# A minibinder for a PqqD family protein

The target is a PqqD family protein from an unclassified Brachybacterium.

Target sequence: MRYRLKDLVHDEHEDGTMWVGALPHGPIVQVTGAGLLVMDAMLAAEGEPRDAAEITAFLRTMYEDLPVEAEGMIAEFLRELEQLGVVEQEH

Starting minibinder: SSRREEFYRELARAVLEKYRNGEPVEIPVFDDESLSRYYRVIIDKDGDITVIRLDDDEDDEEEEERIAELREAVRDFIDELEEYLQ

Backbone model:
């Protein structure tokens, strides 16, 4: 399942926290740690759809100790973000 | 930066609209390692902050500290938003 970020506003604080507004009607969401890495990967895609495997592969090029379960965890995270209106499914 | 100011201005508008409709502001919070939805923070129109844990894991002192830190971070965040409403 491939996703792209919806039209949203975001702010990354120096403490490693990102606040995301899925405006005009969506929630404010807070992410840190691994969630921040996923959000940064999707922001770097500049609207190109990505699936969990693609995001995981990208992160493994930058970080050597991702858990074996990372792809499954990212897939569930994307599903949660879609339910919150932060991302949308491609087609 | 101007990007940060734009972010807070847009969020302040959204928060104000929720308050006009009698709706609370809700903030889903994801755990930094498991990527699971961990807390749901609710801010009512009076500024009262409620933190609701979304899983049934056991409580401990570290979690109570984490909840206190989250409450403070949310309070600081809302205080900053209110500056953009003036």
């Amino acid at each position: 399942m491939r996703y792209r970020l919806k039209d949203l506003v975001h702010d990354e604080h120096e403490d490693g926290t990102m606040w995301v507004g899925a405006l005009p009607h969506g929630p404010i969401v807070q992410v840190t740690g691994a969630g921040l890495l996923v959000m940064d990967a999707m922001l770097a895609a500049e609207g190109e759809p990505r699936d969990a495997a693609e995001i995981t592969a990208f992160l493994r090029t930058m970080y050597e100790d991702l858990p074996v379960e990372a792809e499954g965890m990212i897939a569930e995270f994307l599903r949660e973000l879609e339910q919150l209106g932060v991302v949308e499914q491609e087609h | 930066s101007s990007r940060r100011e734009e972010f807070y201005r847009e969020l302040a508008r959204a928060v104000l609209e929720k308050y006009r409709n009698g709706e609370p502001v809700e903030i889903p919070v994801f755990d930094d390692e498991s990527l699971s939805r961990y807390y749901r923070v609710i801010i009512d129109k009076d500024g009262d902050i409620t933190v609701i844990r979304l899983d049934d894991d056991e409580d401990d002192e570290e979690e109570e500290e984490r909840i206190a830190e989250l409450r403070e971070a949310v309070r600081d965040f809302i205080d900053e938003l209110e500056e953009y409403l003036q």

Every structure and effect described here is a computer prediction, not a measurement.

## The first strand and the following loop

Is F30Y+D32A bad news for binding? Yes, predicted binding falls. The binder's Phe30 rests against a largely hydrophobic patch including target Val31, Phe77 and Leu84, while its loop residue Asp32 meets target Thr32. The mutant cannot be placed reliably, but burying tyrosine's hydroxyl or shortening the loop side chain could each be costly.

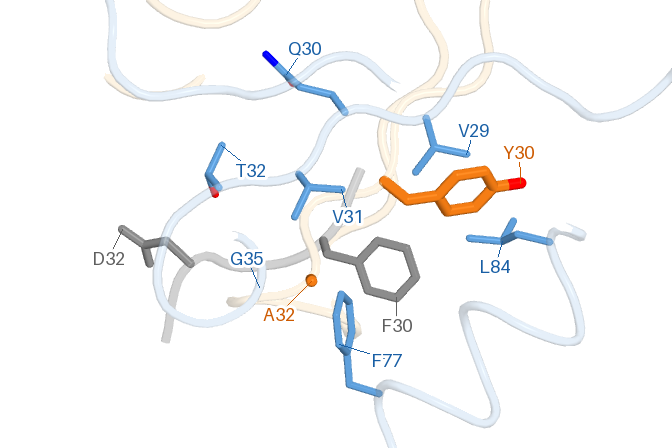
F30Y+D32A near target Val31, Thr32, Phe77 and Leu84, with old side chains gray, new ones orange and target residues blue. Dashes in these pictures mark polar contacts in a single prediction; a bond that most other predictions lack is treated as absent in the text.

Does R37K+L70M retain less affinity than the parent sequence, still the starting design? Yes, far less is predicted. The binder's Arg37 forms a salt bridge with target Glu80 and lies against Leu84, whereas its Leu70 only grazes target Gln30. Lysine keeps the charge but may miss arginine's reach and flat tip; no dependable pose is available to check.

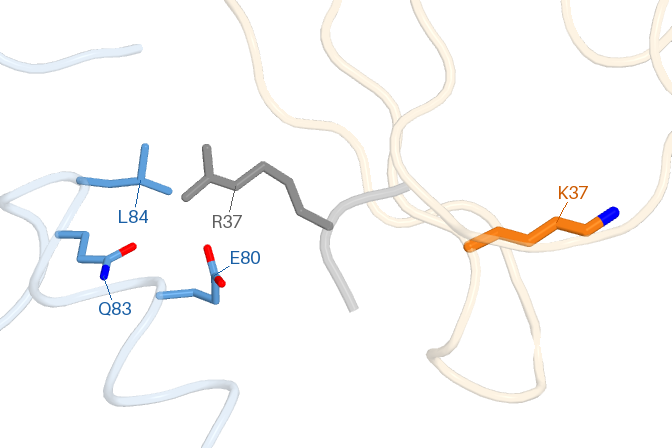
R37K, laid onto the parent's pose, beside target Glu80, Gln83 and Leu84.

## The helical face

Would V15L+L70Y be a step backward? Yes, a large one in the prediction. Binder Val15, in the first helix, and Leu70, in the second, merely brush target Ile28 and Gln30, respectively. Such slight contacts do not explain why the mutant loses a credible pose.

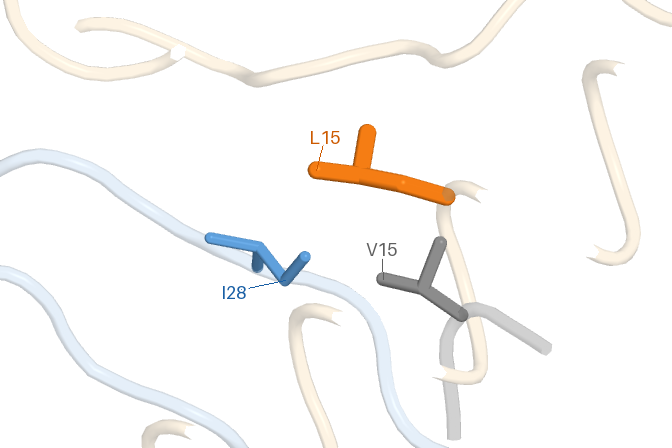
V15L beside target Ile28.

How does binding shift, if at all, with F7H+F77I? It is predicted to shift sharply downward. Binder Phe7 covers target Val9, His10, Asp11 and Trp19, and binder Phe77 meets target Trp19 and Ile28. The new arrangement is uncertain, though a polar histidine and a smaller isoleucine might cover this surface poorly.

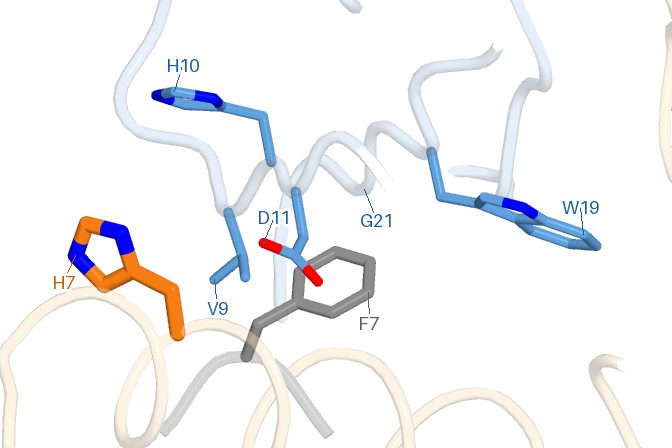
F7H among target Val9, His10, Asp11 and Trp19.

What does F7M+E26L do to the interaction? It loosens the modelled interaction and leaves no trustworthy pose. Methionine keeps binder position 7 hydrophobic but gives up the flat ring beside target Trp19. That may matter, although replacing the strand's Glu26, which skims target Pro27 and Ile28, could also contribute.

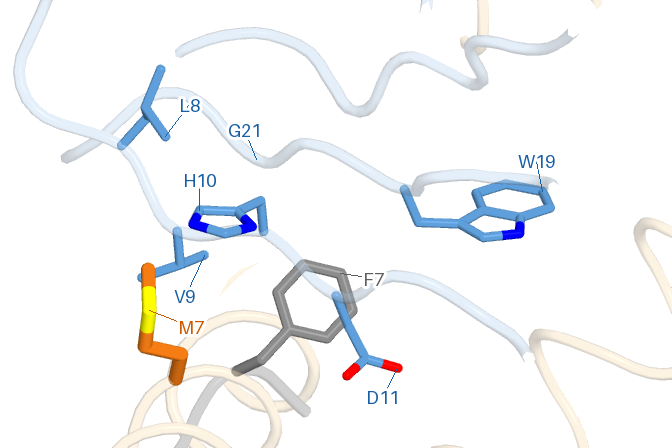
F7M near target Val9, His10, Asp11 and Trp19.

## Around the target's helices

Suppose we introduce F30L+R37T: what happens to binding? It is expected to weaken greatly, and the binder's placement becomes unclear. Leucine offers less surface than Phe30 to target Phe77, Leu81 and Leu84, while threonine cannot reproduce Arg37's salt bridge with target Glu80. Either loss could be responsible.

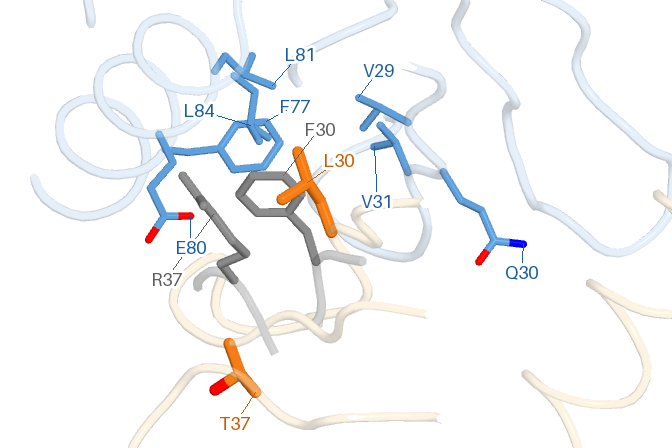
F30L+R37T near target Phe77, Glu80, Leu81 and Leu84.

Is D32T+L35A bad news? Yes, the prediction is much worse. In the parent's loop, Asp32 makes a backbone hydrogen bond with target Ala34, and Leu35 nestles against target Ala34, Met73, Ile74 and Phe77. No convincing complex emerges; alanine may leave that hydrophobic patch uncovered, and threonine may bend the loop differently.

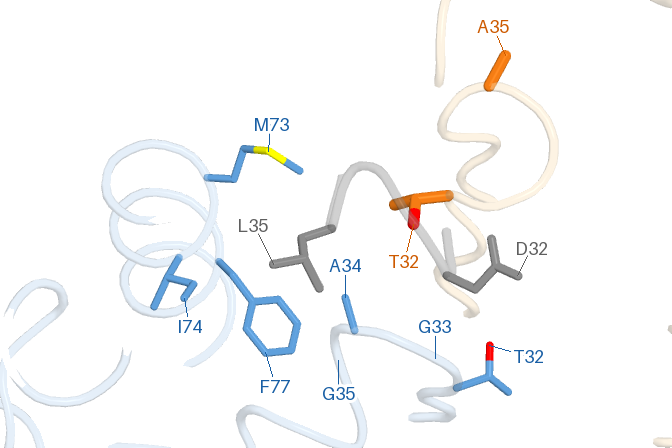
D32T+L35A, laid onto the parent's pose, near target Thr32, Ala34, Met73, Ile74 and Phe77.

Does L35P+F77L hold less affinity than the parent sequence? Yes, much less is predicted, with no reliable pose. Proline shortens and stiffens the loop residue facing target Met73 and Ile74, while leucine removes the binder ring next to target Trp19. We cannot divide the blame between them.

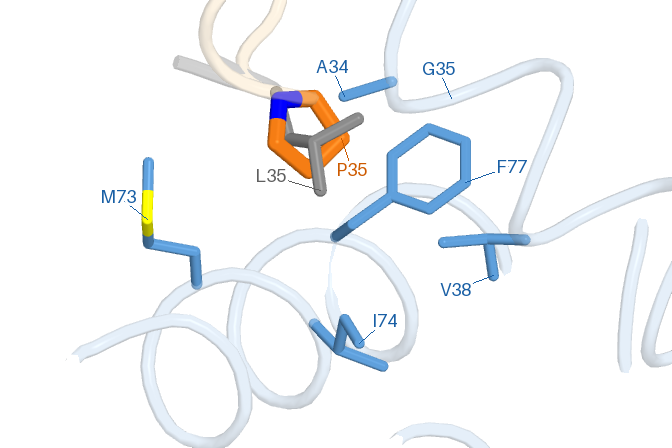
L35P near target Ala34, Met73, Ile74 and Phe77.

Would P28I+L35P be a step backward? No, predicted binding more or less stands still, and the parent sequence stays. Binder Pro35 keeps target Ala34 and Phe77 but loses Met73 and Ile74, and binder Arg37 loses its salt bridge. Meanwhile, the binder's new Ile28 and its Glu26 gain backbone hydrogen bonds with target Ile28. Better strand pairing may offset a poorer loop.

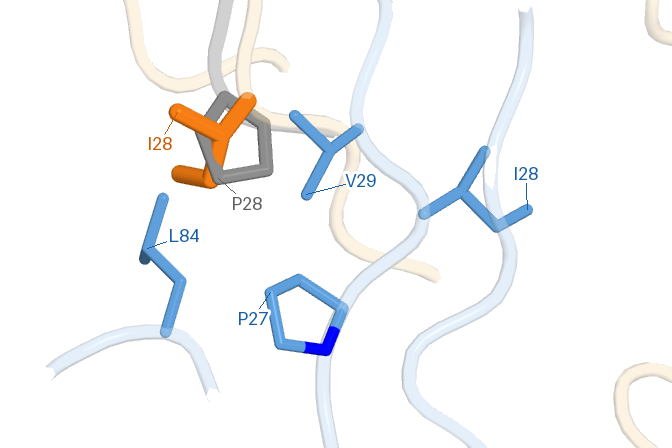
P28I beside target Pro27, Ile28, Val29 and Leu84.

## The second helix and the target's sheet

Which way, if any, does D32Q+F77W move binding? Steeply downward, the prediction says. Glutamine lengthens and neutralizes the loop residue beside target Thr32, and tryptophan enlarges the binder ring against target Trp19 and Ile28. Crowding is plausible, but the mutant's pose is too uncertain to show it.

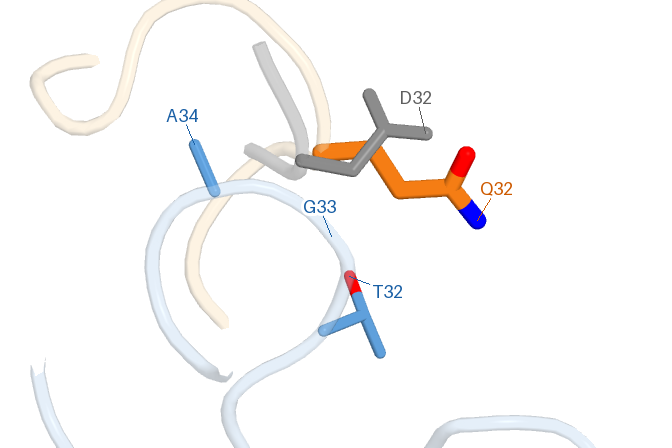
D32Q beside target Thr32, Gly33 and Ala34.

What does E10D+F77Y do to the interaction? It loosens it greatly in the model, which finds no firm placement. Binder Glu10 hardly reaches target Val9 and Leu23, but aspartate is less suited to a helix. Tyrosine at binder position 77 may also bring an unwelcome hydroxyl toward target Trp19 and Ile28.

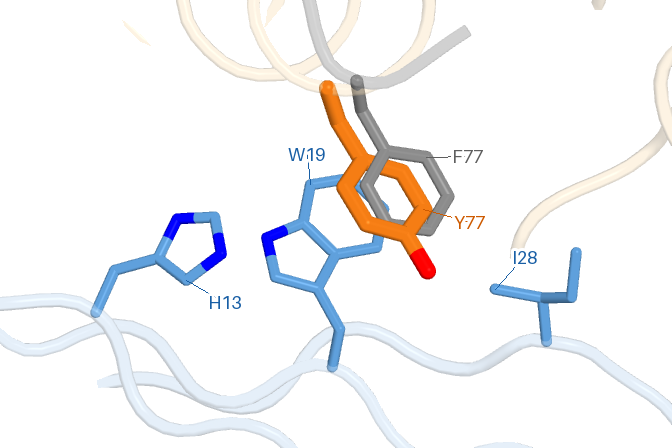
F77Y near target His13, Trp19 and Ile28.

Suppose we introduce A73Q+F77L: what becomes of binding? It is predicted to improve, and this mutant becomes the parent sequence. Binder Ala73 scarcely reaches target Trp19, whereas Gln73 is long and polar enough to hydrogen-bond with target Gln30. Binder Leu77 keeps target Trp19 but releases Ile28, and binder Arg3 now meets target His10. The new hydrogen bond may help, though neither substitution is tested alone.

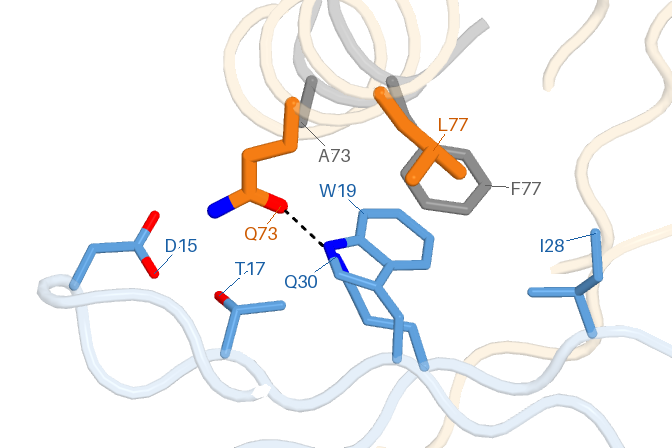
A73Q+F77L near target Thr17, Trp19, Ile28 and Gln30.

## Hydrophobic contacts across the interface

Is L11F+L35F bad news for this parent? Yes, predicted binding drops heavily and the pose becomes doubtful. Binder Leu11 touches target Ile28, and binder Leu35 fits against target Met73, Ile74 and Phe77. Phenylalanine is hydrophobic too, but its rigid ring may be too bulky at either site.

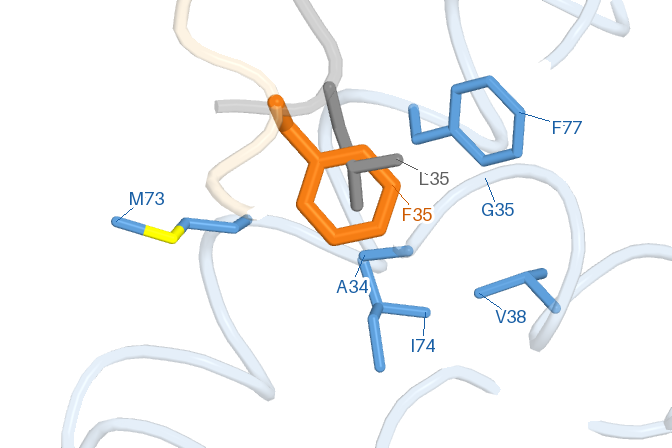
L35F near target Ala34, Met73, Ile74 and Phe77.

Does Y8F+L35R retain less affinity? Yes, far less is expected. Phenylalanine lacks the hydroxyl through which binder Tyr8 can hydrogen-bond with target His13, and arginine brings a charge to Leu35's hydrophobic patch. Both look unfavorable, although there is no credible pose to inspect.

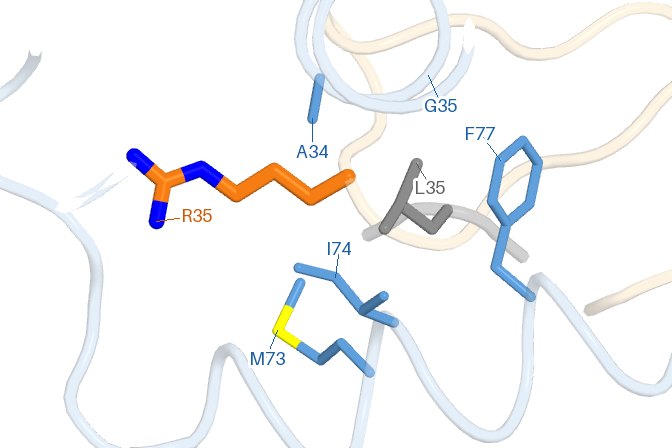
L35R, laid onto the parent's pose, near target Ala34, Met73, Ile74 and Phe77.

Would V74F+L77A be a step backward? Yes, a long one by prediction, leaving the binder without a settled position. In the second helix, Val74 just grazes target Trp19, while Leu77 leans on it. Alanine probably surrenders that contact, and a ring one turn away may not replace it.

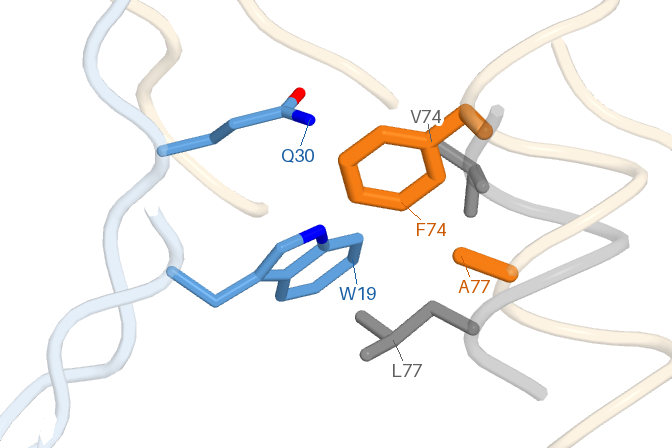
V74F+L77A beside target Trp19 and Gln30.

How does binding respond to V29T+E33W? Its predicted strength falls far, with no clear docking. Binder Val29 lies against target Gln30 in the paired strands, and the loop's Glu33 only brushes target Ala34 and Met73. A polar strand residue or a bulky loop residue could disturb the binder, but these contacts do not settle the cause.

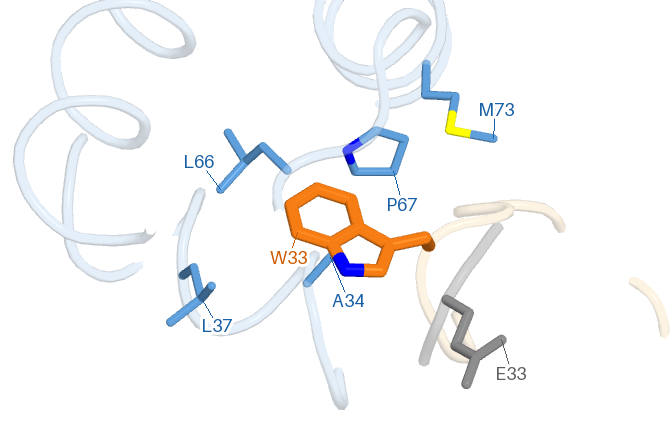
E33W near target Ala34, Leu37, Pro67 and Met73.

What does F7L+L35P do to the interaction? It loosens the computed interaction greatly. Binder Leu7 touches target Val9 and Leu23 but abandons His10, Asp11 and Trp19, while binder Pro35 loses target Ile74. The first helix gains contacts around target Gly21 and His25, yet its Arg3, Arg4 and Tyr8 lose contacts, suggesting that the helix shifts without Phe7's ring.

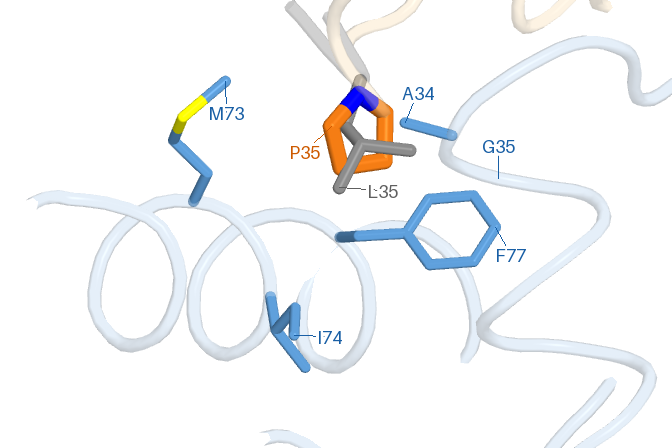
L35P beside target Ala34, Met73, Ile74 and Phe77.

## The first helix and the strand edge

Suppose we introduce L11V+I27V: what happens then? Binding is predicted to improve, giving a new parent sequence. Binder Val11 keeps target Ile28 and adds Leu23, while binder Val27 keeps target Ile28 but lets go of Trp19 and Val29. Binder Glu26 and Lys18 gain hydrogen bonds to the backbone of target Ile28 and His25, respectively, and binder Gln73 settles against target Trp19. The smaller side chains together may let the surfaces sit closer.

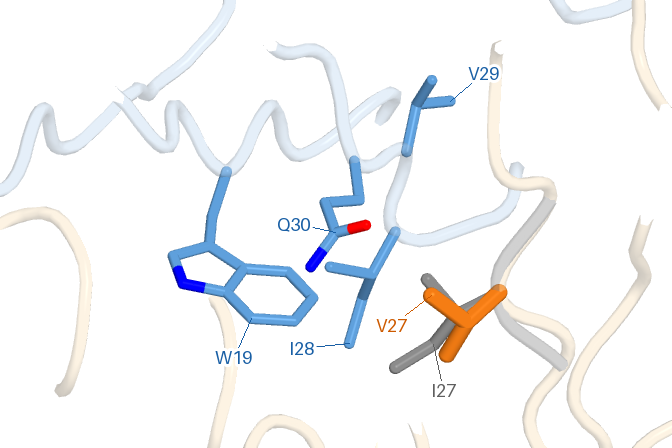
I27V near target Trp19, Ile28, Val29 and Gln30.

Is E6R+P28I bad news? No, it is predicted to be good news, and both substitutions are kept. Binder Arg6 touches target Val9, as Glu6 does. Unlike proline, binder Ile28 has a backbone NH, which probably explains its added hydrogen bond with target Ile28, also seen in P28I+L35P. It keeps target Pro27 and Leu84 but loses Val29. Binder Arg37 gains a hydrogen bond with target Gln83, while Lys18 loses its bond to target His25. Strand pairing is a plausible benefit, but Arg6 may contribute.

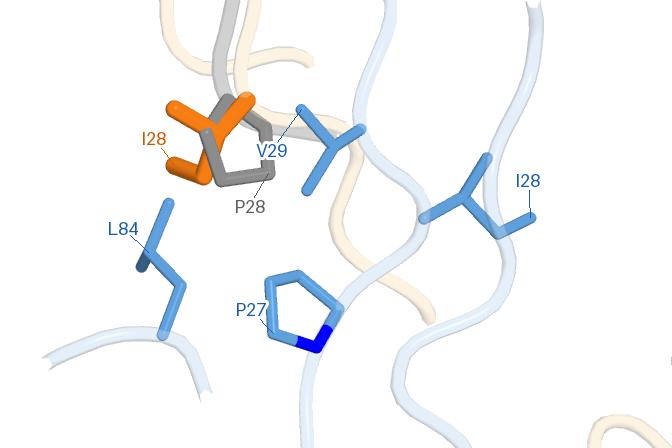
P28I against target Pro27, Ile28, Val29 and Leu84.

## What this target wants

The best design carries E6R+L11V+I27V+P28I+A73Q+F77L. It is predicted to bind far better than the start, with a confidently modelled interface.

Final sequence: SSRRERFYREVARAVLEKYRNGEPVEVIVFDDESLSRYYRVIIDKDGDITVIRLDDDEDDEEEEERIAELREQVRDLIDELEEYLQ

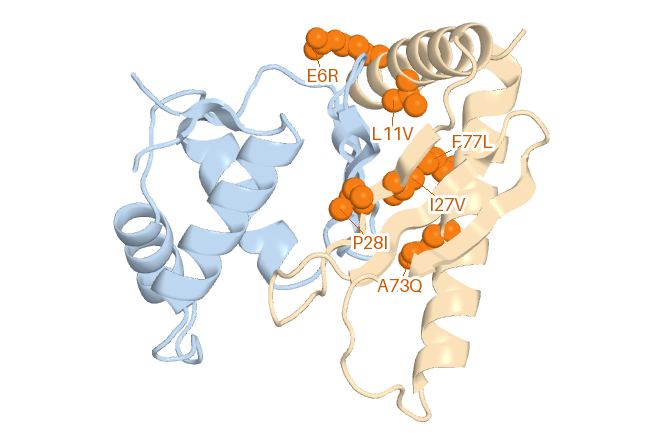
The final complex, with the target pale blue, the binder pale orange and side chains that differ from the start as orange spheres.

The predictions favor a binder strand whose positions 26, 28 and 30 pair with the backbone of target Ile28 and Gln30, with isoleucine at 28 offering an NH that proline lacks. They favor phenylalanine at binder position 30 against the target's hydrophobic helix surface. In the loop, they keep Asp32 beside target Thr32, a medium-sized leucine at 35 against target Met73, Ile74 and Phe77, and a long, charged arginine at 37 facing target Glu80.

Across the target's sheet, the favored binder has an aromatic Phe7 over Val9 and Trp19, and a positive Arg4 beside Asp11. Compact valines suit binder positions 11 and 27, while glutamine at 73 reaches target Gln30 and leucine at 77 covers target Trp19.

Mutants that replace binder Phe7, Phe30, Asp32 or Arg37 all fare worse in prediction, as do those with alanine, phenylalanine or arginine at 35, or tryptophan, tyrosine, isoleucine or alanine at 77. Proline at 35 at best breaks even. These are the changes to avoid first, bearing in mind that every substitution is made alongside another, so its individual effect remains an inference.